# Shaping a nanobody against an ester cyclase

A lysine projects from a helix of the target, an ester cyclase from Chloroflexota, offering a binder both a positive charge and a long nonpolar stem. Which side chains suit it and the surface around it?

Target sequence: MEHDPEPGVEPGIDGIKQMMNMFYSAFPDLKVTVNQLVAERDLVVGHMTTEGTQTGEFMGIPASGKKISITAMNMVRISNGKAAEHWGLANAMVMMQQLGVIPEQ

Starting nanobody: QVQLVESGGGLVQAGGSLRLSCTASGRTDSILFMAWFRQAPGKERDRVSAIDVDDGTTWYHDSVKGRFTISRDNAKNTVYLQMNSLKPEDTAVYYCAAVPENEALGFPVDDYWGQGTQVTVSS

Structure prediction before any mutation:
Amino acid sequence: MEHDPEPGVEPGIDGIKQMMNMFYSAFPDLKVTVNQLVAERDLVVGHMTTEGTQTGEFMGIPASGKKISITAMNMVRISNGKAAEHWGLANAMVMMQQLGVIPEQ
Amino acid sequence: QVQLVESGGGLVQAGGSLRLSCTASGRTDSILFMAWFRQAPGKERDRVSAIDVDDGTTWYHDSVKGRFTISRDNAKNTVYLQMNSLKPEDTAVYYCAAVPENEALGFPVDDYWGQGTQVTVSS
């Protein structure tokens, strides 16, 4: 179950697929680095950095050629060896500033 | 564990065609996507196309839309990349990748990668 869905995104695994493909369509060089992992019982939390160059359209924003470097926190609950629930937060405002869509500050 | 074997690369004149194939074996039951990436010298590895293993939905980077077609043989765990109207800028090592379910949740694990196949397009 996704606890922090993006607007207009389908729930569950289909929404995750939708988001992955949206990002890779705009940032084909997308790279995710895990900075830190923390676990307690059946929960795993990751702090991650996502990098890429916008060479395709993203959510209506034309290709800018600009690079992003943003961080995210993701938490999953593990059940039967698989991720059963997900929570996520990402620096979306920072990304929009990096893409030149909104002013810095 | 998933093993990926690519084939079909080579040298071709601009305007020509090539068909790449990639066969997945091993524990394929938790794979969400099969994808093609390419890496030109001095560049990052870019996703070119992907196909959903379950419903066959496809995705293409804008630079290849209308020229490349990804398809899947459901019975063989094999994906193909038909590359038409090839341009010199398509020159790269092409990699097949399998994207597992747990990768999709924002926790990158090692994606499964093939060894790569060289595609060279001469002008």
């Amino acid at each position: 179950m996704e606890h922090d869905p993006e607007p207009g995104v389908e729930p569950g695994i289909d929404g995750i697929k939708q988001m992955m493909n949206m990002f890779y369509s705009a940032f084909p060089d997308l790279k995710v680095t895990v900075n830190q992992l923390v676990a307690e019982r059946d929960l795993v939390v990751g702090h991650m950095t996502t990098e890429g160059t916008q060479t395709g359209e993203f959510m209506g924003i034309p290709a800018s050629g600009k690079k992003i470097s943003i961080t995210a926190m993701n938490m999953v609950r593990i059940s039967n060896g698989k991720a059963a629930e997900h929570w996520g937060l990402a620096n979306a405002m920072v990304m929009m500033q990096q893409l030149g869509v909104i002013p810095e500050q | 564990q998933v093993q990926l074997v690519e084939s079909g690369g080579g040298l071709v004149q601009a305007g020509g065609s090539l068909r790449l194939s990639c066969t997945a074996s091993g524990r394929t039951d938790s794979i969400l996507f099969m994808a093609w990436f390419r890496q030109a010298p001095g560049k990052e590895r870019d996703r070119v196309s992907a196909i959903d293993v379950d419903d066959g939905t496809t995705w293409y980077h804008d630079s290849v839309k209308g020229r490349f077609t990804i398809s899947r043989d459901n019975a063989k765990n094999t994906v193909y990349l038909q590359m038409n109207s090839l341009k010199p800028e398509d020159t790269a090592v092409y990699y097949c990748a399998a994207v597992p379910e747990n990768e999709a949740l924002g926790f990158p694990v090692d994606d499964y990668w093939g060894q790569g196949t060289q595609v060279t397009v001469s002008s």

Every structure and binding effect here comes from computation, not from experiment. Residues are numbered sequentially along each chain, without an antibody numbering scheme.

The lysine is target Lys17, initially paired with Asp52 and Asp54 of the nanobody's second binding loop, CDR2. The nanobody's framework lies against target Tyr24 and Pro28, while CDR3 covers a nonpolar patch including target Met48 and Val76. Each trial is compared with the template, the best design so far, and mutations carry forward only when the variant replaces it.

## Trial 1: L32Q and A104Y

Problem: What follows from a polar glutamine in CDR1 and a bulky tyrosine in CDR3?

Solution: The variant is predicted to bind far more weakly. In the template, Leu32 rests against target Ile13 and Lys17, and Ala104 against target Met20. The variant cannot be placed reliably, so its contacts offer no explanation.

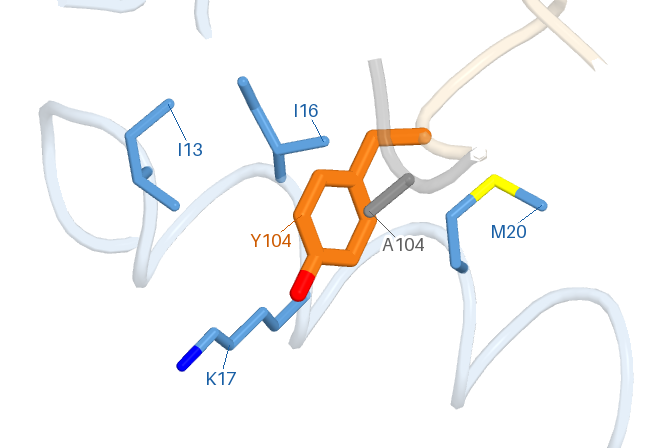
A104Y near target Ile13, Ile16, Lys17 and Met20, with the old side chain gray, the new one orange and target residues blue. Dashes in these pictures mark polar contacts in a single prediction; the text follows the consensus of the predictions, so the two can differ.

## Trial 2: A104Y, V109T and D110F

Problem: How does that tyrosine fare alongside two other CDR3 mutations?

Solution: This design is inferior by the score. Of the replaced residues, only Ala104 consistently touches the target, at Met20. The new binding arrangement is uncertain, and although both trials so far share A104Y, neither isolates it.

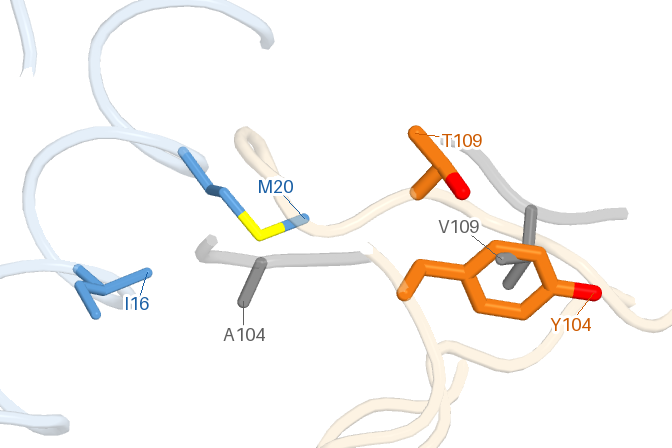
A104Y and V109T overlaid on the template's pose, with target Ile16 and Met20.

## Trial 3: F33Y and L105S

Problem: What if a CDR1 ring gains a hydroxyl while a CDR3 leucine becomes serine?

Solution: Predicted binding is about the same, and the template stays. Like the phenylalanine, Tyr33 contacts target Lys17 and Met20, and it adds hydrogen bonds to target Asn21 and the Lys17 backbone. Ser105 gives up leucine's contacts with target Ile16, Val76 and His86, only grazing Leu37 and Val44. Gain and loss may cancel.

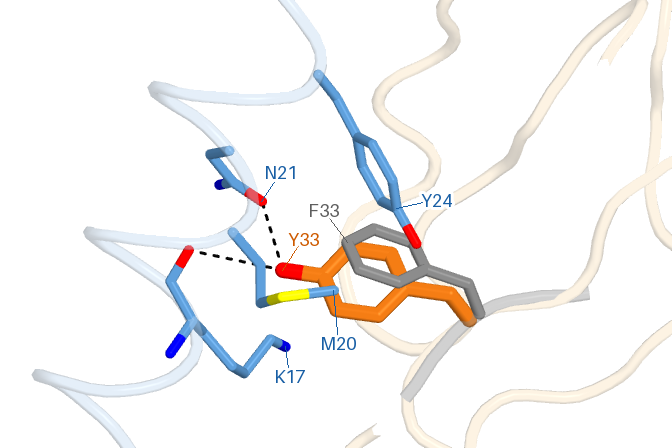
F33Y with target Lys17, Met20, Asn21 and Tyr24.

## Trial 4: V99A and P108L

Problem: Within CDR3, what comes of trimming a valine and exchanging proline for leucine?

Solution: The variant is predicted to bind more tightly and becomes the template. Ala99 loses valine's contact with target Met20, while position 108 moves from target Val32 and Val34 to Met48. The nanobody shifts, with Leu105 leaving target His86 and Phe107 leaving target Leu37 and Val45. Removing proline's backbone constraint may let the loop settle better, but neither mutation is tested alone.

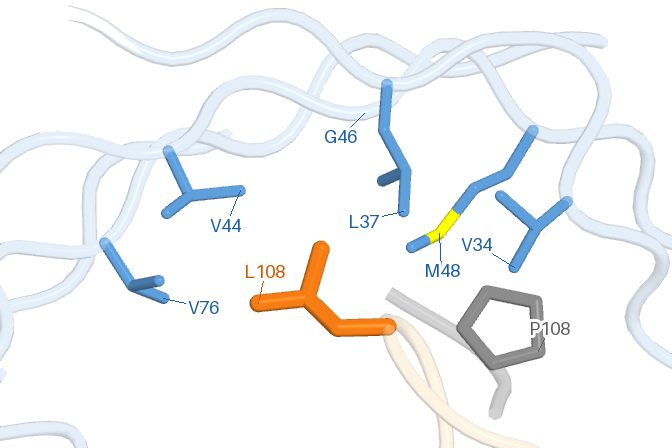
P108L with target Val34, Leu37, Val44, Gly46, Met48 and Val76.

## Trial 5: W59L and L105I

Problem: Suppose CDR2's tryptophan becomes leucine, and a CDR3 leucine becomes its isomer. What happens?

Solution: By the score, the result is far inferior. Trp59 lies against target Asn21, Tyr24 and Ser25 and hydrogen bonds to that serine, whereas Leu59 reaches only Asn21. Position 105, disengaged in this template, now brushes target Val76, which binder Phe107 no longer contacts. Losing the broad ring and its hydrogen bond is a plausible cause.

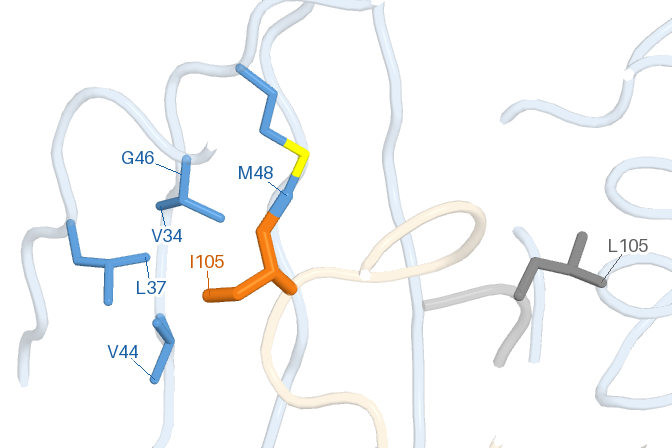
L105I with target Val34, Leu37, Val44, Gly46 and Met48.

## Trial 6: W59S and N102W

Problem: What if CDR2 gives up a tryptophan and CDR3 receives one?

Solution: Weaker binding is predicted. Ser59 retains only a faint touch on target Asn21, losing Tyr24 and Ser25. Trp102 meets target Lys82, as the asparagine already does, so the added ring finds no new partner.

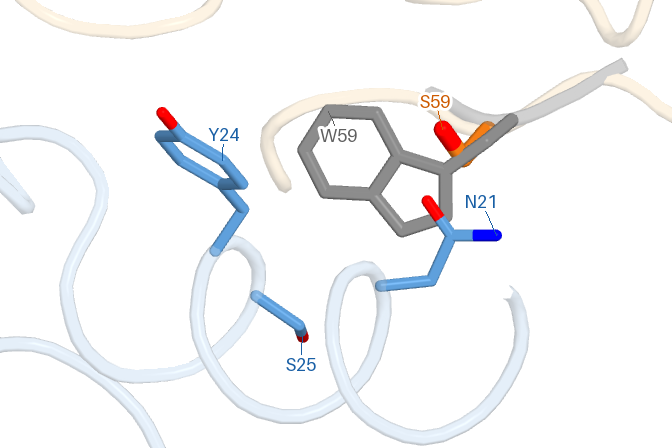
W59S with target Asn21, Tyr24 and Ser25.

## Trial 7: W59D and F107L

Problem: How do aspartate in CDR2 and leucine in CDR3 compare with two aromatic residues?

Solution: They are inferior by the score. Asp59 merely skims target Asn21, without tryptophan's hydrogen bond to Ser25. Leu107 trades phenylalanine's contacts with target Val76 and His86 for Ile16. Either lost ring could contribute.

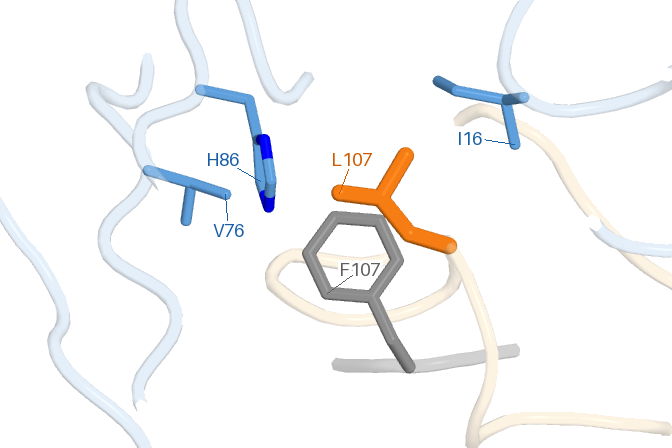
F107L with target Ile16, Val76 and His86.

## Trial 8: F33Y, W59N and L105I

Problem: What results from one mutation in each loop, including an amide at position 59?

Solution: This combination is predicted to bind more weakly. Tyr33 loses phenylalanine's contact with target Lys17, Asn59 keeps only target Asn21, and Ile105 gains a marginal touch on target Ala83. As the nanobody shifts, Leu108 moves from target Met48 to Met20. Every smaller residue tried at 59 accompanies a setback, suggesting that tryptophan's reach matters.

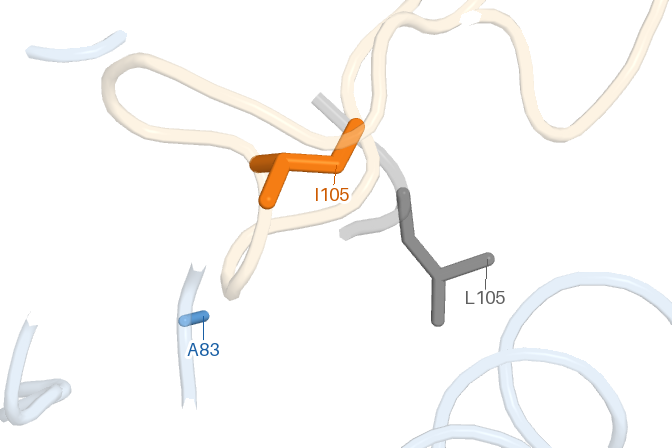
L105I with target Ala83.

## Trial 9: L32G and D52G

Problem: What does glycine do at these CDR1 and CDR2 positions?

Solution: Predicted binding is far weaker. Leu32 and Asp52 both contact target Lys17, the aspartate through a salt bridge. Glycine removes those side chains and may loosen the loops, though there is no dependable model of the new complex to confirm this.

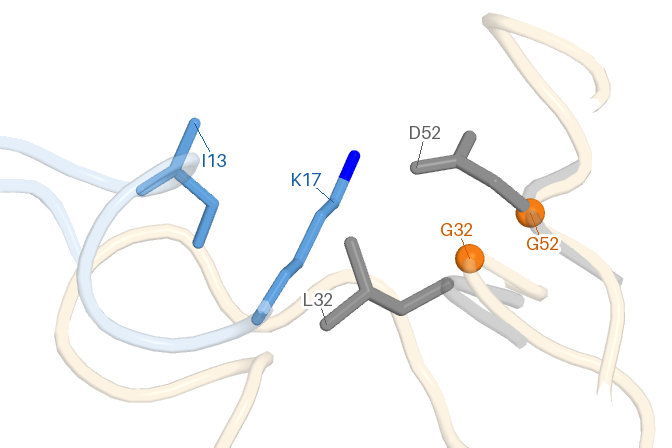
L32G and D52G overlaid on the template's pose, with target Ile13 and Lys17.

## Trial 10: L32Q, E101L and A104Y

Problem: How does the pair from trial 1 behave on the present template, joined by leucine in place of a CDR3 glutamate?

Solution: The trio is superior by the score and carries forward. Gln32 leaves target Lys17 and lightly touches Lys82. Leu101 replaces a salt bridge to target Lys82 with packing against Gly81 and Lys82. Tyr104 reaches target Val44 and Ile78, where alanine has no lasting partner. Elsewhere, Asp55 gains a salt bridge to target Lys17, and Leu108 meets target Met20.

Added nonpolar contact may outweigh the lost charge pair. The contrast with trial 1 suggests that the effect of L32Q and A104Y depends on E101L, the earlier CDR3 mutations, or both.

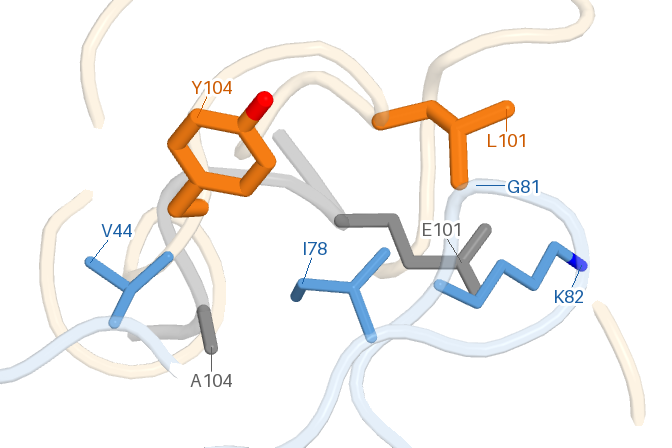
A104Y and E101L with target Val44, Ile78, Gly81 and Lys82.

## Trial 11: D52E and V109T

Problem: What comes of a longer acid in CDR2 and a hydroxyl in CDR3?

Solution: The score is essentially unchanged, so the template stands. Glu52 preserves the salt bridge to target Lys17 and adds packing against it. Thr109 loses valine's contact with target Val32 and scarcely reaches Val34. In the shifted complex, Tyr104 moves from target Val44 to Ile13 and Ile16, and Asp55 leaves target Asp14 and Lys17. These exchanges may balance.

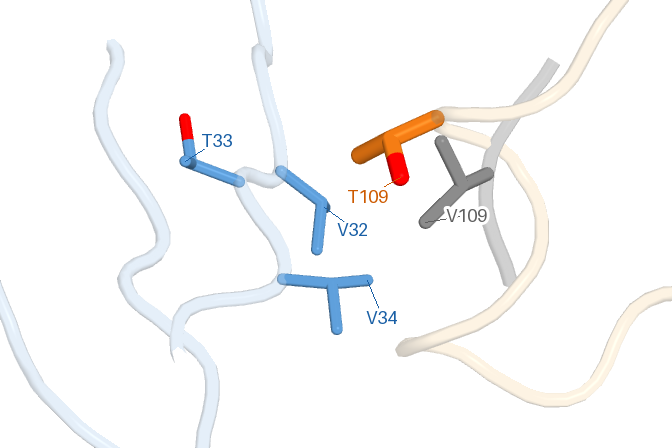
V109T with target Val32, Thr33 and Val34.

## Trial 12: V53T and D55G

Problem: What if CDR2 takes threonine for a valine and glycine for an aspartate?

Solution: The design is expected to bind more weakly. Position 53 has no consistent target partner before or after. Gly55 removes a possible repulsion from target Asp14, but also a salt bridge to Lys17. The nanobody shifts and CDR3 exchanges several contacts, so lost charge, added flexibility and repacking are all candidate causes.

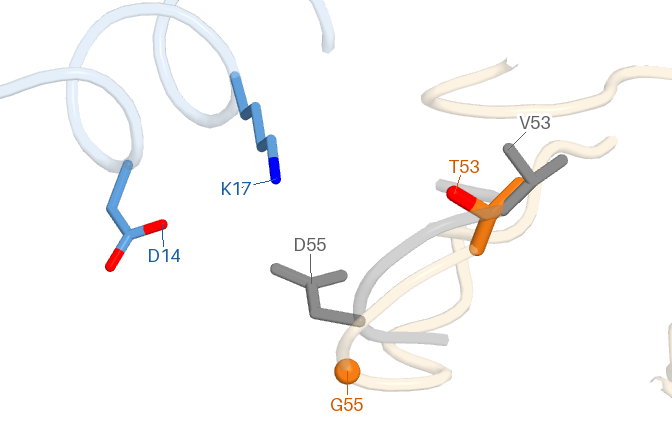
D55G and V53T with target Asp14 and Lys17.

## Trial 13: D55F and V109L

Problem: How does the interface respond to larger nonpolar residues in CDR2 and CDR3?

Solution: This variant is far inferior by the score. Phenylalanine cannot reproduce Asp55's salt bridge to target Lys17, and leucine needs more room than Val109 beside target Val32. With no trustworthy placement of the variant, both explanations remain conjecture.

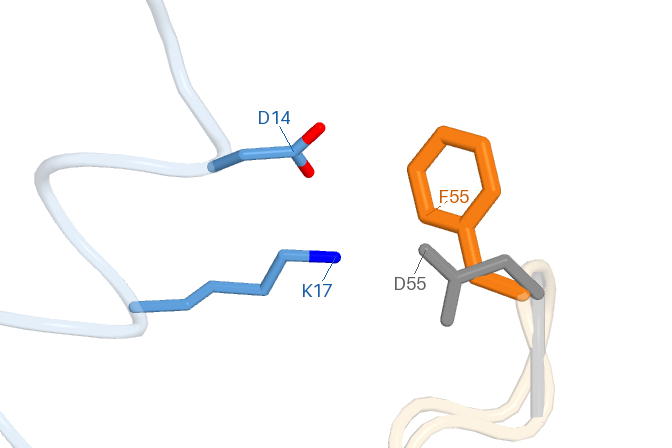
D55F overlaid on the template's pose, with target Asp14 and Lys17.

## Trial 14: T58A, N102D and V109T

Problem: What follows from alanine in CDR2, with aspartate and threonine in CDR3?

Solution: Much weaker binding is predicted. Thr58 and Asn102 have no persistent target contacts, while Val109 touches target Val32. The variant's position is uncertain, and the old contacts do not explain so large a loss.

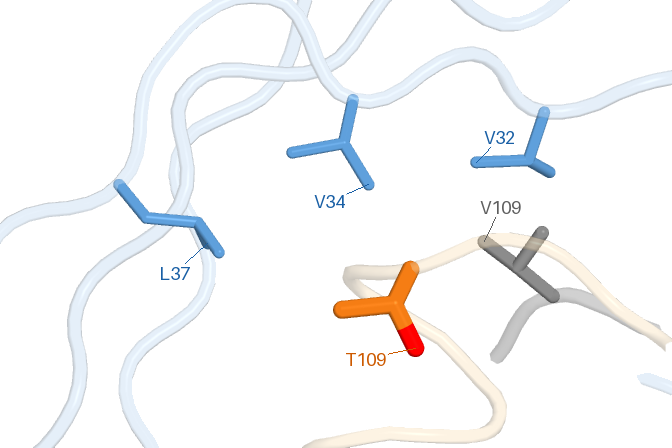
V109T overlaid on the template's pose, with target Val32, Val34 and Leu37.

## Trial 15: F33S and D52E

Problem: What happens when the longer CDR2 acid comes with a small serine in CDR1?

Solution: The pair is predicted to bind more tightly and enters the template. Ser33 gives up phenylalanine's contact with target Lys17, while Glu52 keeps the salt bridge and now also lies against that lysine. Asp55 disengages from target Asp14 and Lys17. Removing the ring may give glutamate room, which would fit the level result of trial 11, but neither mutation is isolated.

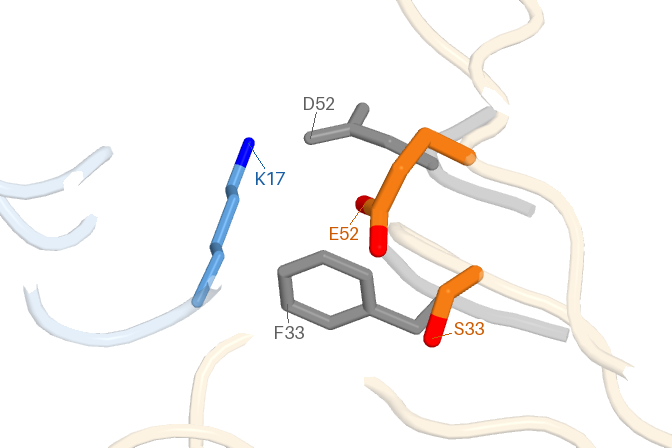
D52E and F33S with target Lys17.

## Trial 16: L105E and D110F

Problem: What if CDR3 gains an acid at one position and loses one at another?

Solution: Predicted binding hardly changes, and the template is kept. Glu105 loses leucine's contacts with target Met48 and Val76. Phe110, unlike the aspartate, grazes target Tyr24. The nanobody shifts and Asp54 gains a salt bridge to target Lys17, perhaps compensating.

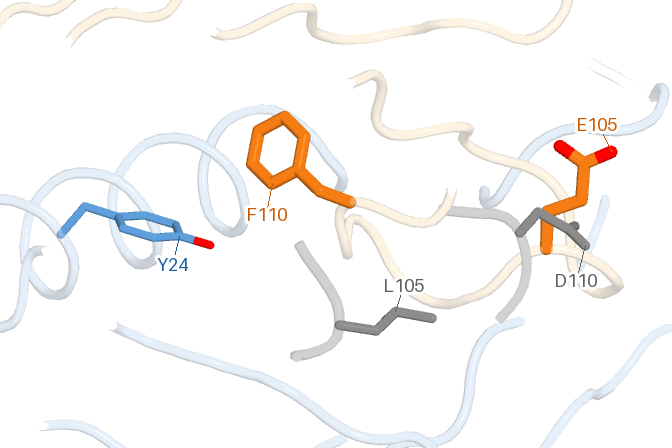
L105E and D110F with target Tyr24.

## Trial 17: E52Q, Y104W and F107M

Problem: How does a neutral amide in CDR2 fare with tryptophan and methionine in CDR3?

Solution: The outcome is far inferior by the score. Glutamine cannot form Glu52's salt bridge to target Lys17. Tryptophan enlarges the ring beside target Ile16, while Phe107 has no regular contact to lose. The missing charge is a reasonable suspect, but the new complex is too uncertain to show the cause.

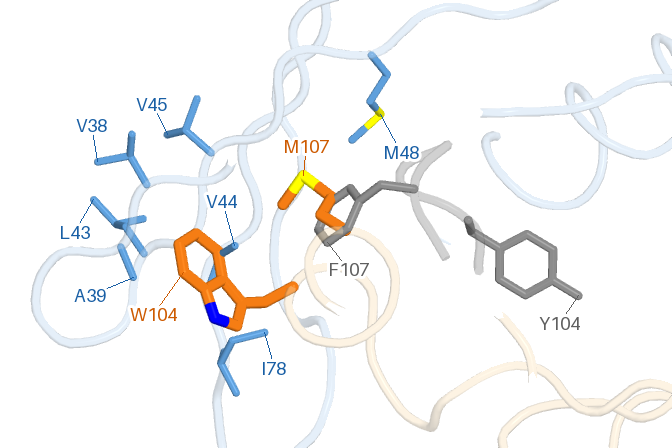
Y104W and F107M overlaid on the template's pose, with target residues including Val44, Met48 and Ile78.

## What this target wants

The best design comes from trial 15 and carries L32Q, F33S, D52E, V99A, E101L, A104Y and P108L. It is predicted to bind far more tightly than the starting nanobody, and its interface is modelled with moderate confidence.

Final sequence: QVQLVESGGGLVQAGGSLRLSCTASGRTDSIQSMAWFRQAPGKERDRVSAIEVDDGTTWYHDSVKGRFTISRDNAKNTVYLQMNSLKPEDTAVYYCAAAPLNEYLGFLVDDYWGQGTQVTVSS

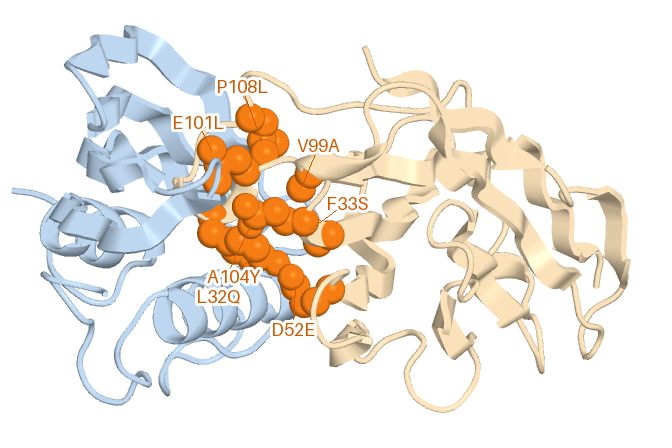
The final complex, with the target pale blue, the nanobody pale orange and side chains that differ from the start as orange spheres.

The predictions favor an acid at binder position 52 to pair with target Lys17, and tryptophan at 59 to span target Asn21, Tyr24 and Ser25. In the framework, Arg47 hydrogen bonds to target Asn21 and the Pro28 backbone, while Glu44, Asp46 and His61 meet the stretch from target Ser25 to Asp29. No trial tests these framework residues.

In CDR3, the favored design uses nonpolar and aromatic side chains: Leu101 against target Lys82, Tyr104 against target Ile16, and Leu105 against target Met48 and Val76. Position 105 appears tolerant, since variants with serine or glutamate there hold level.

The predictions argue against shrinking Trp59 or removing the acid at 52 or 55. Because every mutation comes with others, these preferences are inferences, and each deserves retesting when the surrounding loops change.